The target is the molybdopterin synthase sulfur carrier subunit from Chloroflexota: MPLTVVVEFHGVPTVPITSKTIIFTSEQGNRITVRDVIEELLIIEPRLGGTIIDSDNNLLLSSYLGNINGEKFIEGNLDEMKDGDSLIVIPRMAGG

The starting binder is a 63-residue helical miniprotein: SPREELRILYREVFQFIAQGSTDEEKLRSLVEALKALREKKSEASAEFIDHLMSMLMEHARAA

The two are predicted to dock like this:
């Protein structure tokens, strides 16, 4: 079954897009992590490399936070994402 | 749904900030909505809601 996630960008002035829907097929596996999402984002939008994404390590740059569904701030890139999840990318601010 | 309620609210907060809004009535409404939702949500969602509140307050201070 396909697995669909949405990546949302809020308060990220270097990137003109506000959201991106990513669909993973069953051939790409049935366990999708943040790393898989970041890898696909870099394919779809190479401009994210060096601006929001550390492409060498498939991590968000340290000036940003990622949160799954408003329910969990990610730690690194191994957090699992499920069908219908949103990865919310926001600036790291005081108290973030 | 609770997840949808949060999604609608955080998108409204970010839109308010992105538009550079100074609407005091809307600001008050967003603050009250965040507080109300915070009381209903798990500790993990509370962290995200606190971050939204912080961003909203920083925006209001700078305006």
């Amino acid at each position: 079954m396909p697995l669909t996630v949405v990546v949302e960008f809020h308060g990220v002035p270097t990137v003109p897009i506000t959201s991106k829907t990513i669909i993973f097929t069953s051939e790409q596996g049935n366990r999708i992590t943040v790393r898989d999402v970041i890898e696909e984002l870099l394919i779809i939008e190479p401009r994210l490399g060096g601006t929001i994404i550390d492409s060498d390590n498939n991590l968000l740059l340290s000036s940003y936070l990622g949160n799954i569904n408003g329910e969990k701030f990610i730690e690194g890139n191994l957090d699992e994402m499920k069908d219908g999840d949103s990865l919310i990318v926001i600036p790291r601010m005081a108290g973030g | 749904s609770p997840r949808e309620e949060l999604r609608i609210l955080y998108r409204e907060v970010f839109q308010f900030i992105a538009q550079g809004s100074t609407d005091e009535e809307k600001l008050r409404s967003l603050v009250e909505a965040l507080k109300a939702l915070r009381e209903k949500k798990s500790e993990a969602s509370a962290e995200f809601i606190d971050h939204l509140m912080s961003m909203l307050m920083e925006h209001a201070r700078a305006a």

The site spans target strands bearing hydrophobic Leu65, Phe73, Ile88 and Ile90, polar His10 and Asn67, and acidic Glu8 and Glu71, together with loops around Gly70 and Met93. The binder meets it with helices 1 and 3. All structures and binding effects here are model predictions, not experimental findings. Each trial mutates the parent sequence, the best binder up to that point.

## Trial 1: Arg3 and Phe48

With tyrosine in place of both Arg3 and Phe48, the binder is predicted to bind far less tightly. In the parent, Arg3 forms salt bridges with the target's Glu71 and Asp85, while Phe48 lies against its Asn67, Gly70, Phe73 and Ile88. The variant has no reliable bound structure, and the two mutations cannot be judged separately.

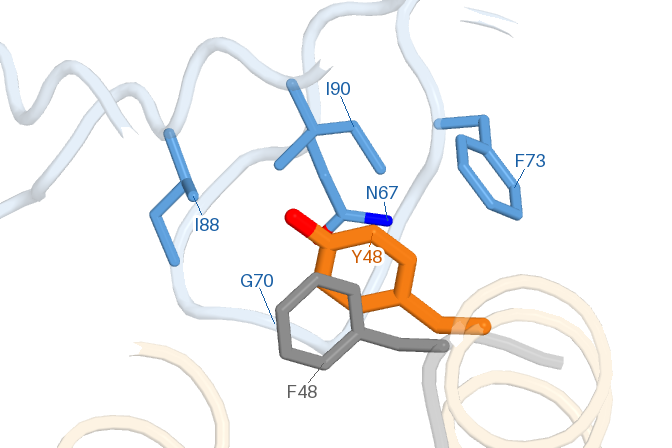
Tyrosine (orange) in place of Phe48 (gray), with target residues in blue, including Asn67, Phe73 and Ile88. The close-ups each come from a single predicted structure, whose polar contacts are dashed; the text counts only contacts that most of the models share.

## Trial 2: Glu58

Arginine in place of Glu58 leaves predicted affinity about level. Either side chain rests against the target's Met93, so charge seems to matter little here. The parent stays.

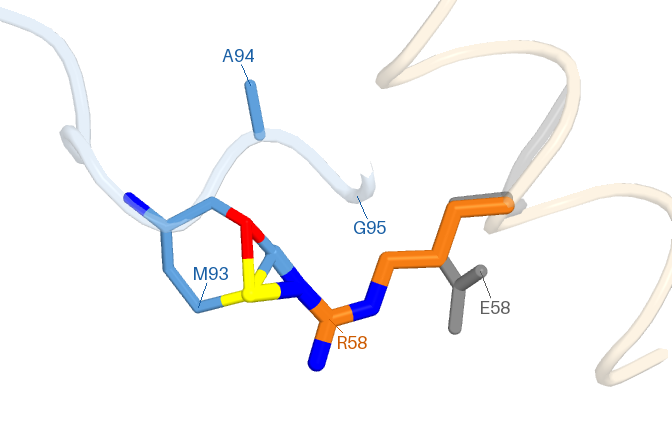
Arginine in place of Glu58, with target Met93, Ala94 and Gly95.

## Trial 3: Leu6

With phenylalanine in place of Leu6, modelled binding weakens. Both residues touch the target's Gly70, so the contacts do not explain the loss, although a rigid ring may fit less well against the loop backbone.

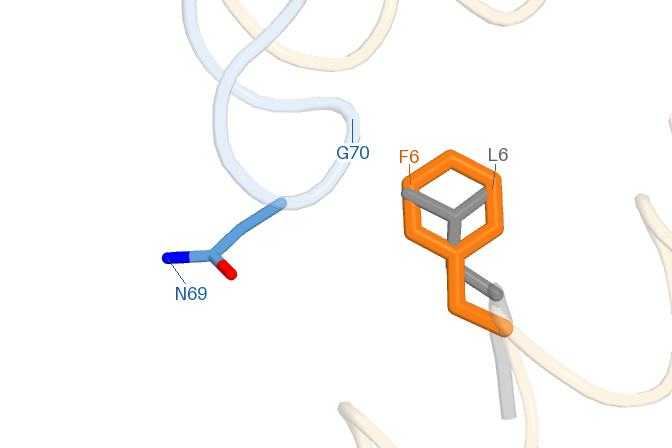
Phenylalanine in place of Leu6, with target Asn69 and Gly70.

## Trial 4: Ala44 and Met55

According to the model, glycine in place of Ala44 and leucine in place of Met55 together increase binding. Position 44 only grazes the target's Gly70 and Glu71, before and after. Leu55 keeps methionine's contact with target Met93 but gives up Pro91.

Elsewhere, the binder's Phe14, Phe48 and His51 gain contacts with the target's Pro91, Ile90 and Leu65, respectively. The helices may be settling closer onto the hydrophobic surface, though neither mutation can be credited alone. Both enter the parent sequence.

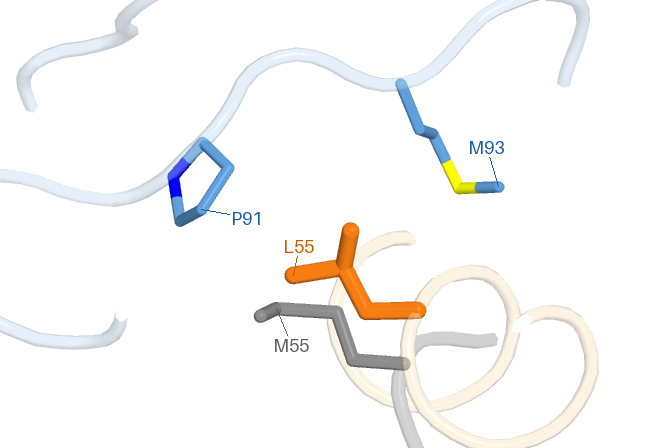
Leucine in place of Met55, with target Pro91 and Met93.

## Trial 5: Leu6 and Gly44

Aspartate in place of Leu6, with serine in place of Gly44, loosens the predicted hold on the target. Ser44 gains a hydrogen bond to the backbone of target Glu71, but Asp6 loses leucine's contact with Gly70. The binder's Tyr10 also loses its contacts with target Glu8, His10 and Ile88. One new hydrogen bond apparently cannot offset this disturbance of helix 1.

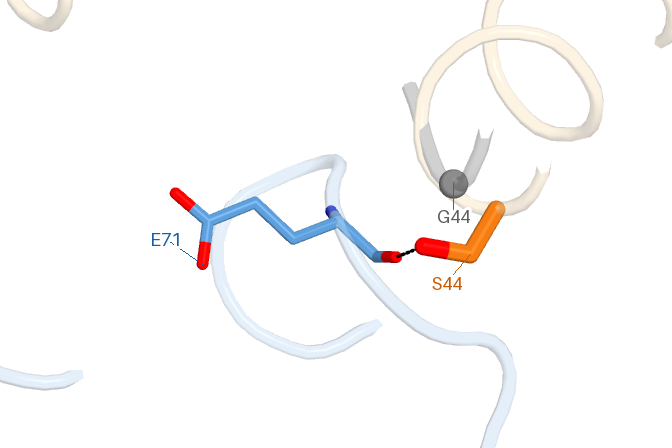
Serine in place of Gly44, with target Glu71.

## Trial 6: Tyr10

The variant with lysine in place of Tyr10 is expected to bind less tightly than the parent. Lysine still touches the target's His10 and Ile88, and turns the hydrogen bond with its Glu8 into a salt bridge. However, the binder's Arg11 loses its own bridge to Glu8, and a slender chain probably covers this surface less well than a ring.

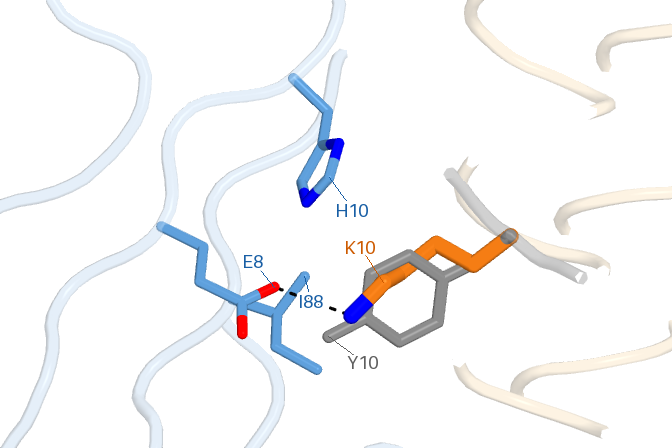
Lysine in place of Tyr10, with target Glu8, His10 and Ile88.

## Trial 7: Arg3

Tyrosine in place of Arg3, this time alone, lowers predicted affinity. The ring keeps the contact with target Asn69 but cannot form the salt bridge to Glu71, a likely cause of the loss. The drop is smaller than in trial 1, suggesting that Tyr48 contributed there, although the parents differ.

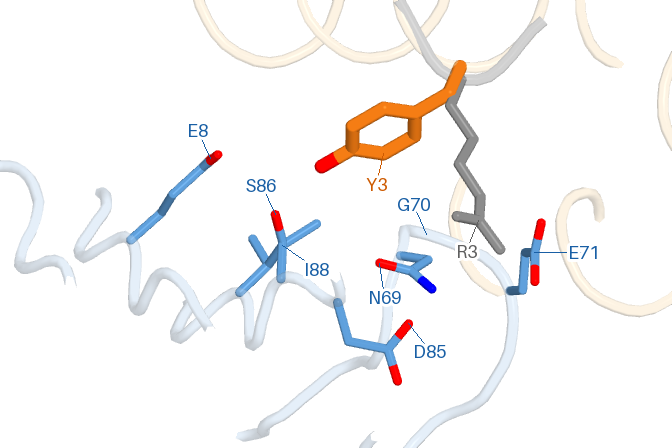
Tyrosine in place of Arg3, with target residues including Asn69, Glu71 and Asp85.

## Trial 8: Arg3 and Phe48

With serine in place of Arg3 and tyrosine in place of Phe48, computed binding weakens sharply. Once again, no dependable complex emerges. Both trials with this result contain Tyr48, whose hydroxyl may be hard to accommodate among the target's Phe73, Ile88 and Ile90. This remains an inference, since both also remove Arg3.

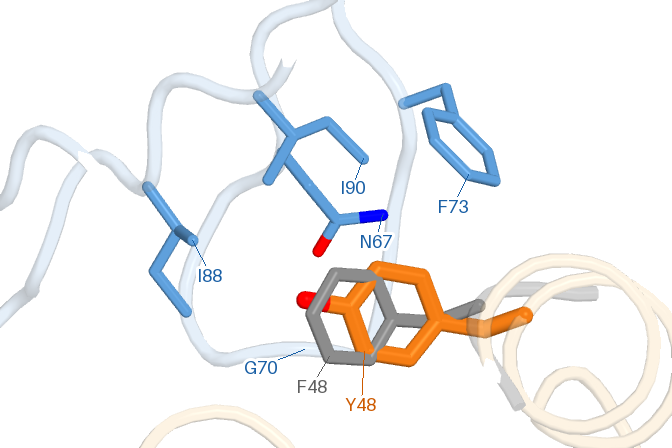
Tyrosine in place of Phe48, with target Asn67, Gly70, Phe73, Ile88 and Ile90.

## Trial 9: His51

In the model, aspartate in place of His51 greatly decreases binding. Histidine nestles among the target's Leu65, Phe73, Ile90, Arg92 and Met93, and hydrogen bonds to the backbone of Pro91. Aspartate merely brushes Leu65 and Phe73. It is probably too short to fill the space, and its charge is poorly suited to such hydrophobic neighbors.

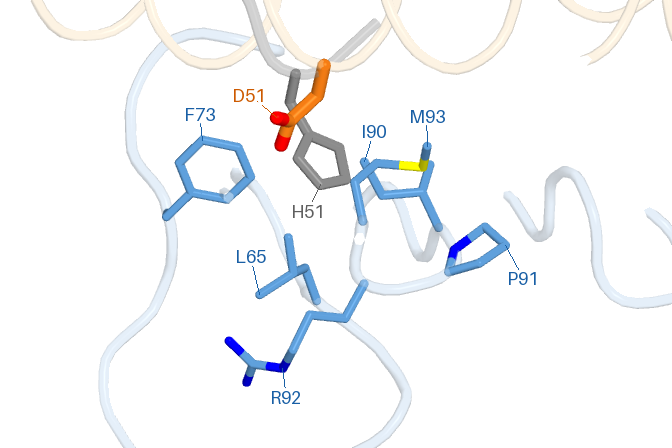
Aspartate in place of His51, with target residues including Leu65, Phe73 and Pro91.

## Trial 10: Tyr10 and Gly44

With glycine in place of Tyr10 and histidine in place of Gly44, the predicted hold is much looser. His44 reaches target Glu71, but Gly10 abandons Glu8 and Ile88 and scarcely meets His10. Losing the ring is a plausible cause, and glycine can also destabilize a helix, but His44 may share responsibility.

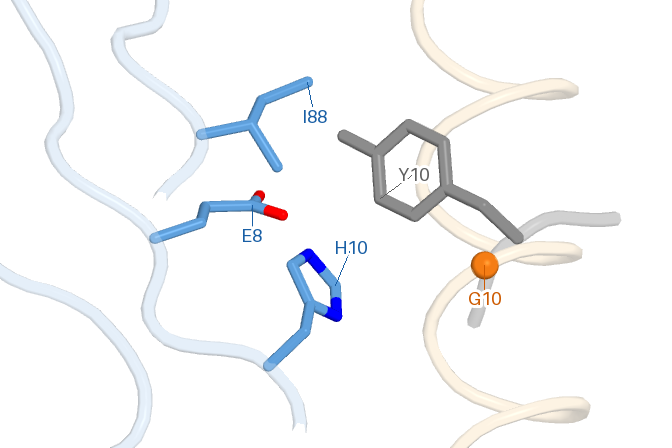
Glycine in place of Tyr10, with target Glu8, His10 and Ile88.

## Trial 11: Leu27 and His51

A variant with phenylalanine in place of Leu27 and tyrosine in place of His51 is predicted to bind about as tightly as the parent. Position 27, on helix 2, makes no lasting target contact in either form. Tyr51 keeps the hydrogen bond to target Pro91 and most of histidine's packing, though not with Arg92. Neither mutation is carried forward.

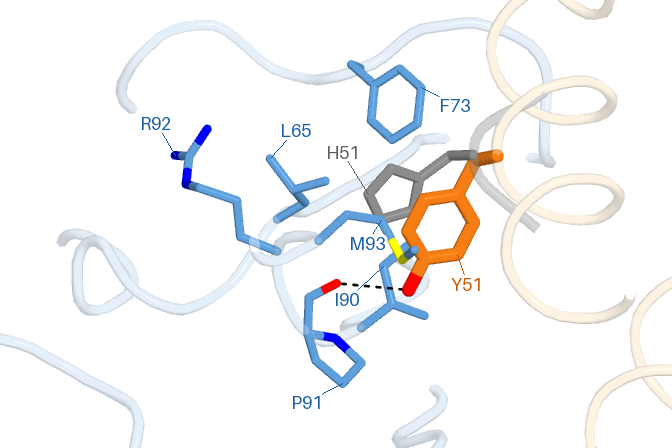
Tyrosine in place of His51, with target residues including Phe73, Pro91 and Arg92.

## Trial 12: Arg11

Methionine in place of Arg11 leaves predicted affinity essentially unchanged. The salt bridge to target Glu8 disappears, and methionine only skims His10, so that bridge appears dispensable. The binder's Arg3 meanwhile trades its bridge to target Glu71 for hydrogen bonds to Asn69 and the Gly84 backbone. The parent is retained.

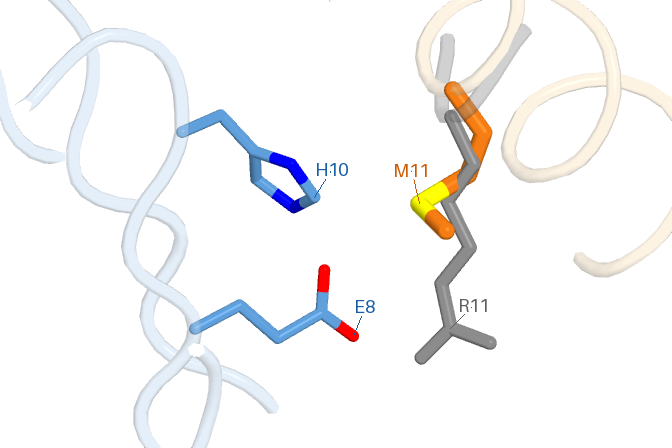
Methionine in place of Arg11, with target Glu8 and His10.

## Trial 13: Leu6

With phenylalanine in place of Leu6, now in the parent from trial 4, modelled binding again weakens. The contact with target Gly70 persists, while the binder's Arg3 and Arg11 lose their salt bridges. Trial 12 tolerates those same losses, so the fit of the ring is the likelier problem.

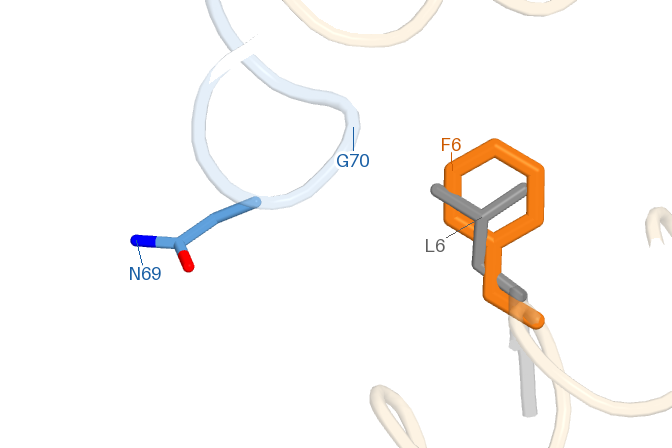
Phenylalanine in place of Leu6, with target Asn69 and Gly70.

## Trial 14: Tyr10 and Glu47

According to the model, leucine in place of Tyr10 and aspartate in place of Glu47 together decrease binding. Asp47 touches the target's Phe73 as glutamate does. Leu10 still meets target His10 and Ile88 but cannot hydrogen bond to Glu8, and the binder's Leu6 slips off Gly70. Hydrophobic contact alone may be insufficient at position 10, although Asp47 is not ruled out as a cause.

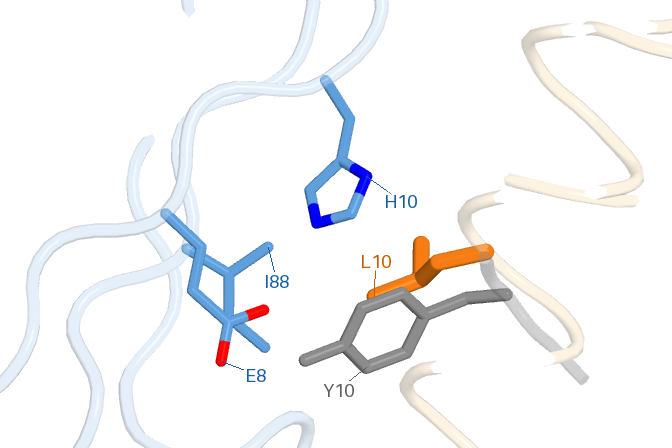
Leucine in place of Tyr10, with target Glu8, His10 and Ile88.

## Trial 15: Ser45

Threonine in place of Ser45 makes the predicted hold firmer. Both residues hydrogen bond to the backbone of target Gly70, and threonine's extra methyl group may steady that arrangement. Elsewhere, the binder's Glu58 gains a hydrogen bond to the backbone of target Ala94, and Arg11 loses its bridge to Glu8. The contacts do not settle the cause of the gain. Thr45 joins the parent sequence.

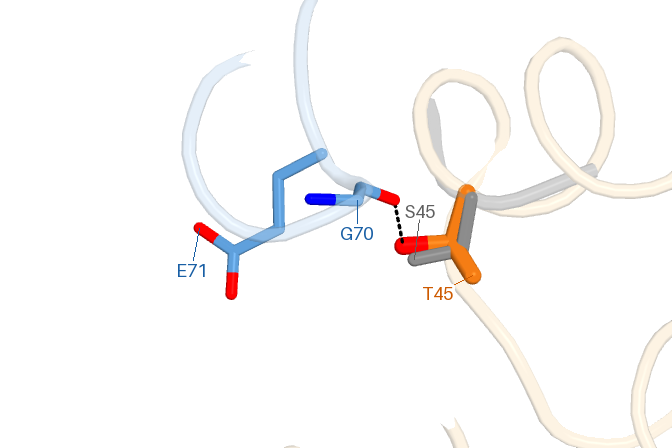
Threonine in place of Ser45, with target Gly70 and Glu71.

## Trial 16: Arg7 and Glu47

With serine in place of Arg7 and arginine in place of Glu47, the binder is expected to bind about as tightly as its parent. Arg7 supplies this parent's salt bridge to target Glu8, and when it goes, the binder's Arg11 takes over. Position 47 has only marginal contact with target Phe73, whatever its charge. The parent stays.

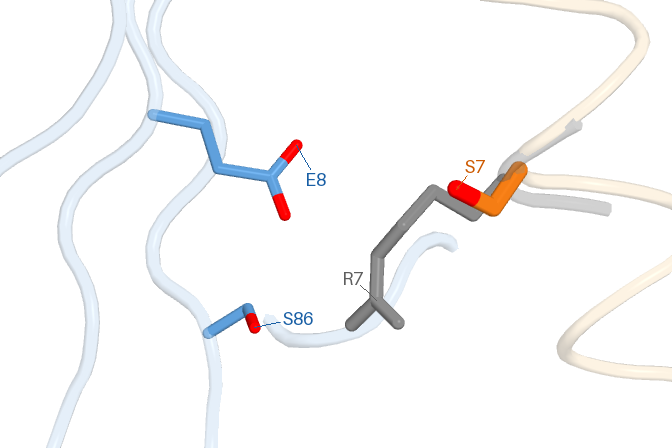
Serine in place of Arg7, with target Glu8 and Ser86.

## Trial 17: His51

Tyrosine in place of His51, on its own, lowers predicted affinity. It keeps the hydrogen bond to target Pro91 and adds contact with Met93, but loses both the packing and the backbone hydrogen bond at Arg92. The binder's Tyr10 and Phe14 also lose contact with target His10 and Pro91, respectively. The larger ring may unsettle the fit. The level result in trial 11 involves a different parent and a second mutation, either of which could account for the difference.

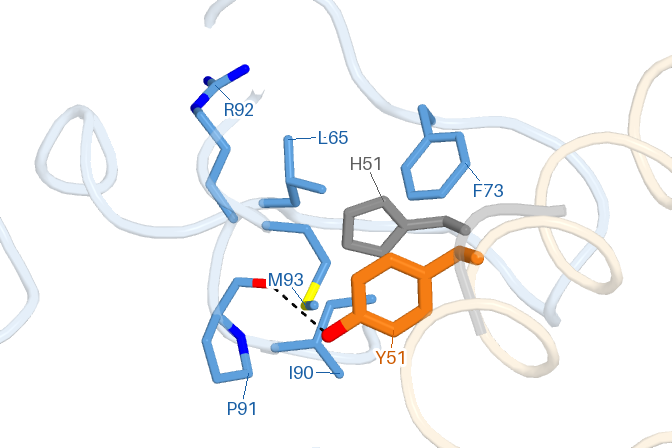
Tyrosine in place of His51, with target residues including Pro91, Arg92 and Met93.

## What the target favors

The best design carries Gly44, Thr45 and Leu55. Its complex is modelled with confidence, and it is predicted to bind far better than the starting binder: SPREELRILYREVFQFIAQGSTDEEKLRSLVEALKALREKKSEGTAEFIDHLMSLLMEHARAA

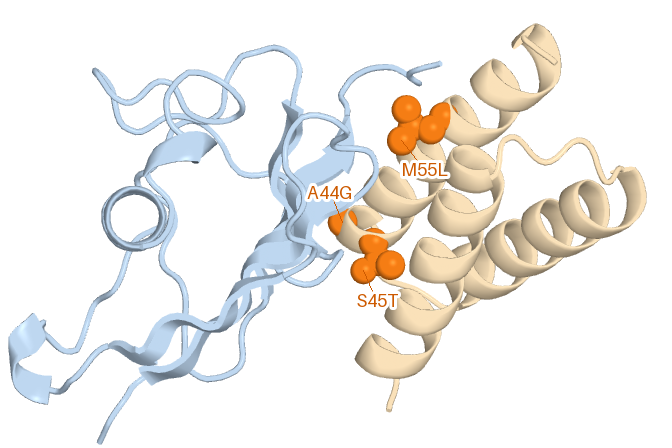
The final complex, with the target in pale blue, the binder in pale orange and side chains that differ from the start as orange spheres.

On helix 3, the predictions favor phenylalanine at 48 against the target's Phe73, Ile88 and Ile90, and histidine at 51, which combines packing with hydrogen bonds to the target backbone. Threonine at 45 suits the Gly70 loop, while Gly44 and Leu55 are supported as a pair.

On helix 1, they favor arginine at 3 near the target's Asn69 and Glu71, leucine at 6, and tyrosine at 10, whose ring covers His10 and Ile88 while its hydroxyl reaches Glu8. Phe14 adds hydrophobic contact but is never varied. Binder positions 7, 11, 47 and 58 appear more tolerant.

The predictions argue against aspartate at 51 and, less strongly, tyrosine there. They also disfavor phenylalanine at 6, losing the ring at 10 or the arginine at 3, and probably adding a hydroxyl at 48.